Substitutions in a minibinder against a PadR family regulator

A phenylalanine ringed by the binder's aromatic side chains marks this site on the target, a DNA-binding PadR family transcriptional regulator from Thermosporothrix. The binder has 68 residues in three helices. None of these designs has been made or tested, so all structures and outcomes are computed predictions.

Target sequence: MQIREPAEYAILGLLSEQPMHGYEMFQRFEHGTLGEIVHLEMSQMYAFLKKLERLEAIEAVIEKQGARPPRKIFHLTEQGRATFTAWLTQPVEKPRDIRILFLIKLYFLLRLHPERAEMLIEEQIQACERFLSYLQSRQNEGEPFFDHVVLRSRIYQTQALLEWLRELRAMRLQQ

Starting binder sequence: GYENMSEEQLKALILDLQQNSKEYSNYVDALEDLDMLDGENLAEYKARVARQKAIFFPKFEEILAKYQ

Predicted structure:
């Protein structure tokens, strides 16, 4: 029962910027860069909000708006903020998660703490370099073909991620 | 060894697995969890890897046949 999904972290990130109504949050997923990283239907968004409330990472407050009907506004709790802040600055551990989770981290880092973006990119590169070295050390000429194909696939994917990350680093340095 | 498959065929096979097999994705997830040893005991990780391998292997053979 932990925060695990990319959409869950994206919601925490939006609420770390400011409290939001559900429809405002959905507009951020529909009409922004974040929606290109994490595609989310409205029903899925509310299911994630319910989970995050149950985990006490967010809370809902009724907001009175004069003549308009009251609406739920979602707030990040102190626990939710601590969880998101700790998560935001750490490189992604599992290579399969890097493209989605790293992009969410970078998106919010550039908005909240832009001076730390290069550090995250560098730390992610170093983590991928260590993992690539590990995979390459596992190569064995006598291995079954099945195992060879899977290992080669993982090496190729890690190399492609490194190429992409190094390009991001280069683009940031040339701003 | 890697009998009767060119490098181009091998790369095409790998791309096909990556794009078209959820079973491949699940097996690689299990391998990465074992590689990281994320606080769970080793026997449980190894058991999950073995289960996902058994699920993926028939699909691997099905897809491999397209390149033979």
């Amino acid at each position: 029962m932990q925060i695990r999904e990319p959409a869950e972290y994206a919601i925490l990130g939006l609420l770390s910027e400011q409290p939001m109504h559900g429809y405002e949050m959905f507009q951020r997923f529909e009409h922004g860069t974040l929606g290109e990283i994490v595609h989310l239907e409205m029903s899925q968004m509310y299911a994630f909000l319910k989970k995050l409330e149950r985990l006490e990472a967010i809370e809902a407050v009724i907001e009175k708006q004069g003549a308009r009907p009251p609406r739920k506004i979602f707030h990040l709790t102190e626990q939710g903020r601590a969880t998101f802040t700790a998560w935001l600055t750490q490189p992604v551990e599992k290579p399969r998660d890097i493209r989605i989770l790293f992009l969410i981290k970078l998106y919010f880092l550039l908005r909240l703490h832009p001076e730390r973006a290069e550090m995250l990119i560098e730390e992610q590169i170093q983590a991928c370099e260590r993992f690539l070295s590990y995979l390459q050390s596992r190569q064995n000429e006598g291995e079954p073909f099945f195992d060879h194909v899977v290992l080669r696939s993982r090496i190729y994917q890690t190399q492609a991620l490194l190429e992409w990350l190094r390009e991001l680093r280069a683009m940031r340095l040339q701003q | 060894g890697y009998e009767n498959m060119s490098e181009e065929q091998l790369k095409a096979l790998i791309l096909d697995l990556q794009q078209n097999s959820k079973e491949y994705s699940n097996y690689v997830d299990a391998l990465e969890d074992l590689d990281m040893l994320d606080g769970e005991n080793l026997a449980e990780y190894k058991a999950r890897v073995a289960r996902q391998k058994a699920i993926f292997f028939p699909k691997f053979e099905e897809i491999l046949a397209k390149y033979q």

Each candidate is built on the best design so far, called the baseline, and compared with it. Substitutions are always in the binder, and residues numbered above 68 always belong to the target.

What does S25D do, given that Ser25 in the binder's second helix has no lasting contact with the target?

Result: It comes out ahead in the prediction and becomes the baseline. Asp25 forms a salt bridge with target Arg96, so the gain probably comes from placing an acid beside a positive patch.

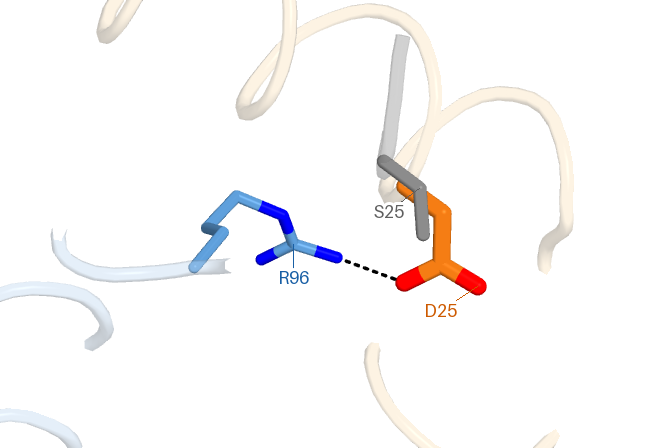
S25D beside target Arg96, with the old side chain gray, the new one orange and the target blue. Throughout, dashed lines are the polar contacts of just the one model drawn; the description keeps to bonds found in a majority of the models.

How does F56M fare in the third helix, where the binder's Phe56 rests against target Phe146?

Result: It is computed to be strongly unfavorable. Met56 finds no stable partner, and contacts shift along the other two helices. A flexible chain seems a poor replacement for a ring against Phe146.

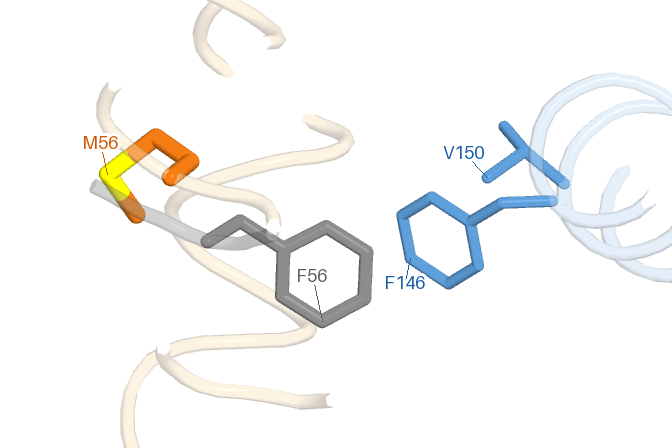
F56M with target Phe146 and Val150.

What about Y2H+M36F, where the binder's loop residue Tyr2 touches Phe145 and its second-helix Met36 touches Pro95 and Phe131?

Result: The pair is computed to be favorable, and both join the baseline. His2 still meets Phe145, while Phe36 keeps methionine's partners and adds Glu93 and Lys94. Arg96 trades its salt bridge with binder Asp25 for bridges with Glu32 and Asp33. The broader packing of Phe36 may help, though this candidate cannot separate the two substitutions.

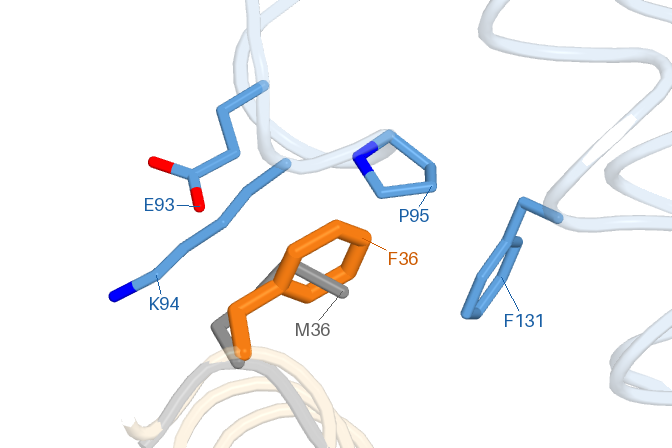
M36F among target Glu93, Lys94, Pro95 and Phe131.

The binder's Tyr24, in the second helix, lies against Ser153 and hydrogen-bonds to it. What follows from Y24Q?

Result: This candidate falls far behind in the prediction. It cannot be placed reliably on the target, so its contacts are unknown. Glutamine can hydrogen-bond too, but presumably lacks the reach and rigid bulk of tyrosine.

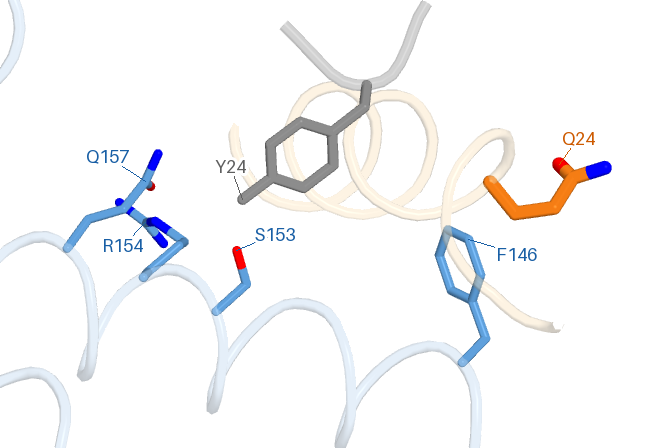
Y24Q laid onto the earlier design's pose, with target Phe146, Ser153, Arg154 and Gln157.

What happens with F36H, which changes the binder ring lying across Glu93, Lys94, Pro95 and Phe131?

Result: The substitution is computed to be unfavorable. His36 gains a hydrogen bond to the Glu93 backbone but loses Pro95. The bond apparently does not make up for a smaller, more polar ring.

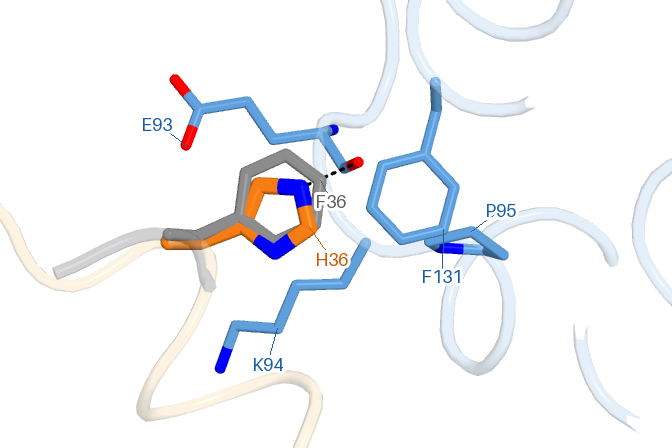
F36H with target Glu93, Lys94, Pro95 and Phe131.

In the binder's second helix, Glu32 touches Pro95 and holds Arg96 by both a salt bridge and a hydrogen bond to its backbone. What is the effect of E32D?

Result: It comes out behind in the prediction. Asp32 pairs with Arg154 instead, and binder Gln18 loses its hydrogen bond to Ser153. The charge is unchanged, which suggests that glutamate's extra length is needed to reach Arg96.

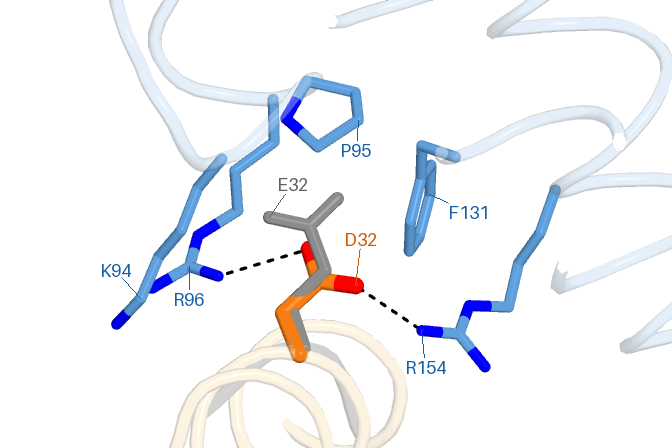
E32D with target Pro95, Arg96 and Arg154.

How does D29E+E32R compare, given that the binder's Asp29 and Glu32 both form salt bridges and hydrogen bonds with Arg96?

Result: The prediction puts it far behind. Glu29 keeps only the salt bridge, Arg32 brings a positive charge close to Arg96, and binder Asp33 leaves Lys94 and Arg96 for Arg154. Repulsion is a likely cause, although either substitution may contribute.

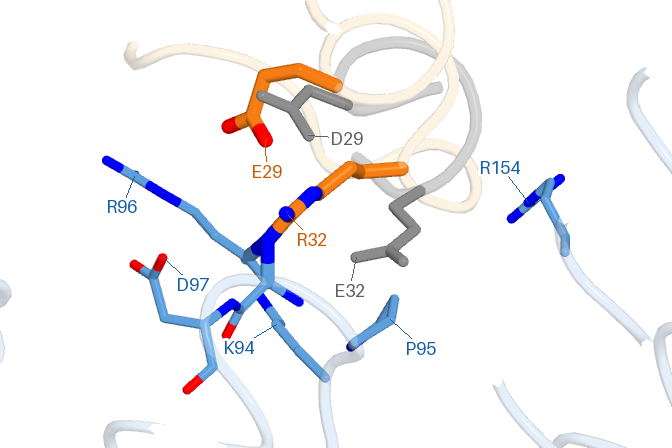
D29E+E32R with target Lys94, Arg96 and Arg154.

What does E32A do to the binder, replacing the glutamate that meets Pro95 and Arg96?

Result: It is computed to be highly unfavorable. Ala32 touches only Pro95, and the binder's Gln18 and Asp29 lose hydrogen bonds. Alanine introduces no repulsion, so simply removing the acid appears costly.

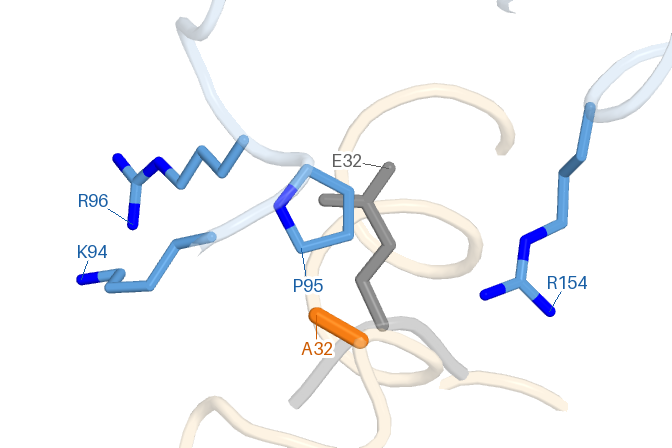
E32A with target Lys94, Pro95, Arg96 and Arg154.

Further along that helix, binder Asp35 touches Phe131, hydrogen-bonds to Tyr134 and pairs with Arg154. Where does D35I land?

Result: It lands behind the baseline in the prediction. Ile35 still lies against both aromatic rings but can form neither the hydrogen bond nor the salt bridge. Packing alone is probably not enough here.

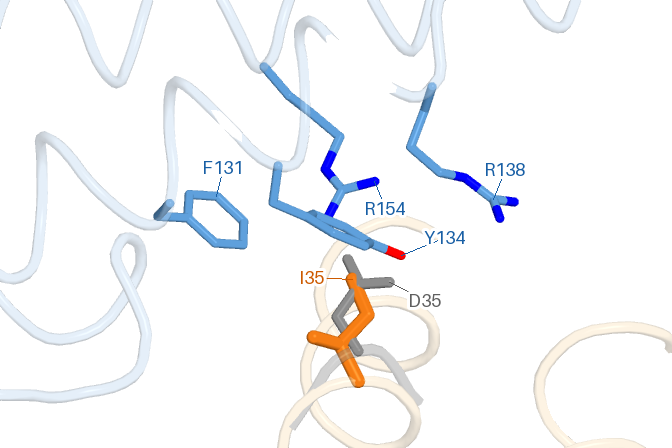
D35I with target Phe131, Tyr134, Arg138 and Arg154.

What comes of E7P+F36N, where the binder's first-helix Glu7 pairs with Arg152 and its Phe36 covers Glu93 through Pro95 and Phe131?

Result: Together they are computed to be unfavorable. Pro7 has no persistent contact, and Asn36 touches only Lys94. Reduced packing could be responsible, as could the lost salt bridge or proline's effect on the helix.

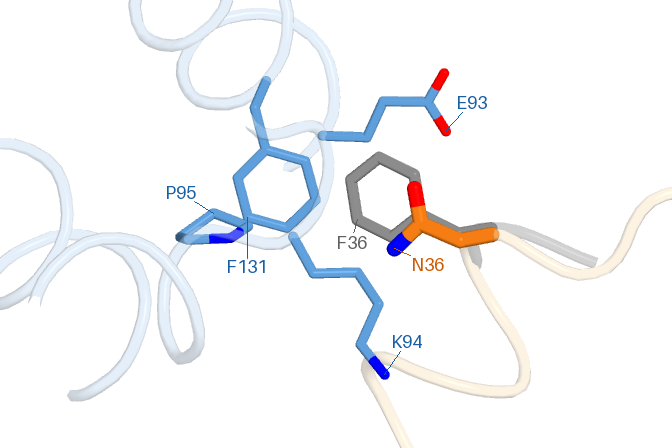
F36N with target Glu93, Lys94, Pro95 and Phe131.

The binder's Asp29 engages Arg96, while its third-helix Phe60 nestles against Phe145, Phe146 and Val149. How does D29Q+F60D fare?

Result: It comes out far behind in the prediction, with no dependable arrangement of the complex. Putting a charge into a hydrophobic cluster is a plausible cause, but the candidate also removes an acid from beside Arg96.

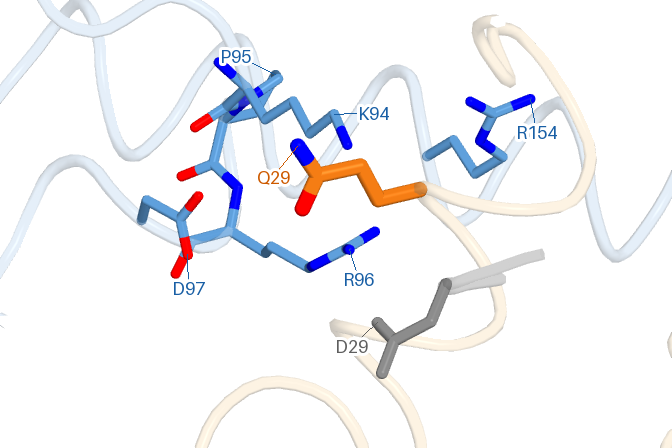
D29Q laid onto the earlier design's pose, with target Lys94, Pro95 and Arg96.

What if E32D+F36N changes both the binder's glutamate at Arg96 and its ring between Pro95 and Phe131?

Result: The combination is computed to be unfavorable. Asp32 again turns to Arg154, and Asn36 again meets only Lys94. Neither touches Pro95, suggesting a looser fit along this stretch of the target.

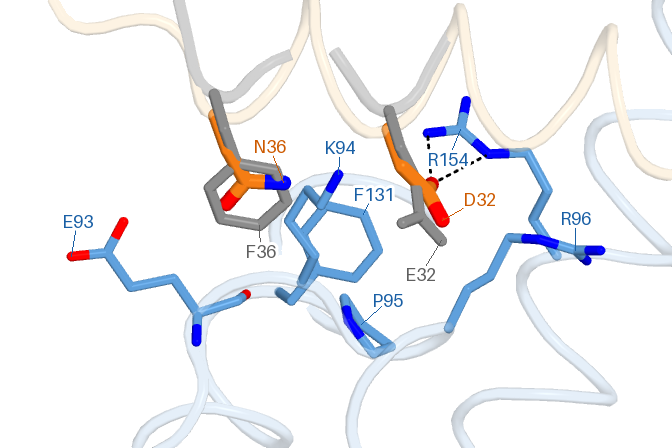
E32D+F36N with target Lys94, Pro95, Arg96, Phe131 and Arg154.

And K11R+F36Y, where the binder's first-helix Lys11 leans on Tyr156 and its Phe36 spans Glu93 through Pro95 and Phe131?

Result: The prediction is about level, and the baseline stays. Both new residues keep the old contacts, and Tyr36 adds a hydrogen bond to the Glu93 backbone. Preserving the six-membered ring seems to matter more than adding that bond.

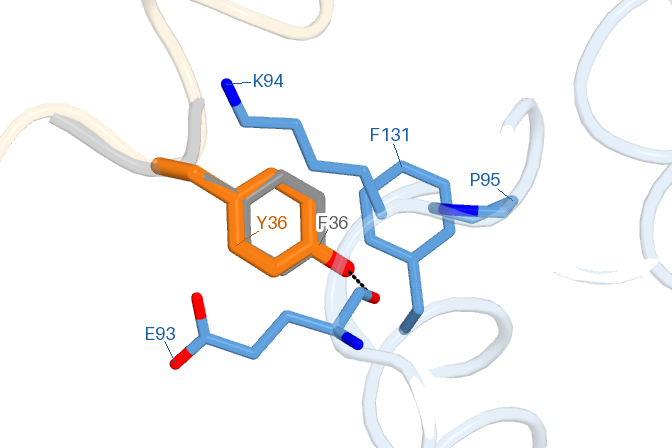
F36Y with target Glu93, Lys94, Pro95 and Phe131.

What does E32Y bring, putting a ring where the binder's glutamate meets Pro95 and Arg96?

Result: It trails far behind in the prediction. Tyr32 lies against Leu135 and Arg154 instead, and other binder residues pick up the target's Met1 and Arg4. These contacts apparently cannot replace glutamate's bonds to Arg96.

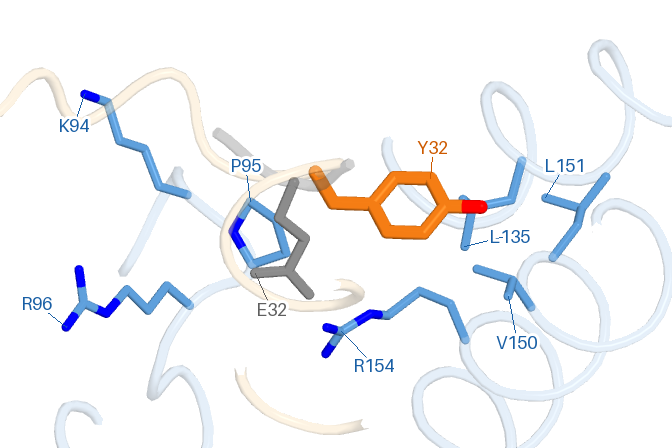
E32Y with target Pro95, Arg96, Leu135 and Arg154.

The binder's first-helix Gln18 hydrogen-bonds to Ser153 and touches Gln157, and its Phe56 meets Phe146. What is the effect of Q18E+F56W?

Result: The pair is computed to be strongly unfavorable. Glu18 hydrogen-bonds to both Ser153 and Gln157, and Trp56 still meets Phe146, so the local contacts do not explain the outcome. Losses elsewhere, including binder Glu32's salt bridge with Arg96, may reflect a shifted fit.

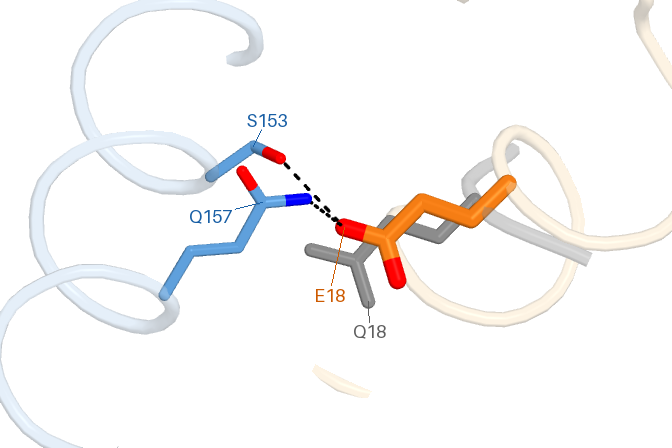
Q18E with target Ser153 and Gln157.

What happens when E7R reverses the charge of binder Glu7, the salt-bridge partner of Arg152?

Result: It is computed to be roughly neutral and is not kept. Arg7 makes no lasting contact with the target, which suggests that the original bridge contributes little.

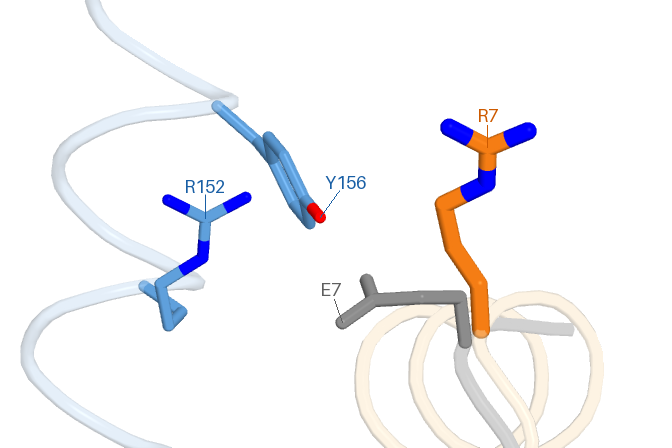
E7R with target Arg152 and Tyr156.

How does D29S+F36Q compare, replacing the binder's aspartate at Arg96 and its ring against Glu93 through Pro95 and Phe131?

Result: This candidate comes out behind in the prediction. Ser29 only grazes Arg96, Gln36 has no settled contact, and binder Glu32 moves its salt bridge from Arg96 to Arg154. Lost charge and lost packing may both play a part.

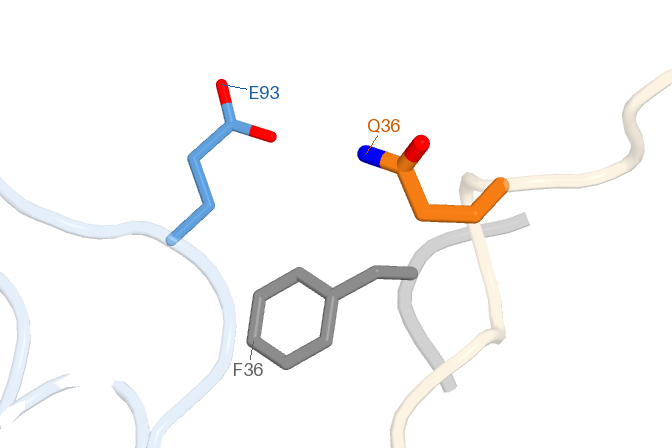
F36Q near target Glu93, with the old binder laid onto the new pose.

The best design overall carries Y2H+S25D+M36F. It comes out far ahead of the start in the prediction, and its interface is modelled with confidence.

Final binder sequence: GHENMSEEQLKALILDLQQNSKEYDNYVDALEDLDFLDGENLAEYKARVARQKAIFFPKFEEILAKYQ

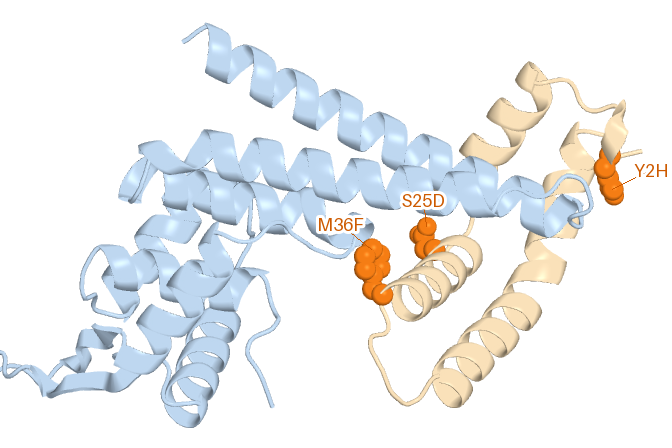
The whole final complex, with the target pale blue, the binder pale orange and the side chains that differ from the start as orange spheres.

What does this target want from a binder? The predictions favor an acidic second helix facing the target's Lys94, Arg96 and Arg154. Glutamate at binder position 32 beats every replacement tried, and aspartate at 35 is preferred to isoleucine. Asp29 and Asp33 join the binder's charged network, though neither is varied alone. Aspartate at 25 is favorable when introduced, even though its salt bridge is absent from the final model.

The predictions also favor aromatic side chains on the binder: tyrosine at 24 against Ser153, phenylalanine or perhaps tyrosine at 36 against Pro95 and Phe131, and phenylalanine at 56 against Phe146. The binder's Phe60 shares that last cluster and is probably worth keeping. Position 7 tolerates a charge reversal, and 11 appears to accept arginine. The changes to avoid, by these predictions, are shortening or removing the acid at 32, placing positive charge beside Arg96, and trading the interface rings for smaller polar or flexible side chains.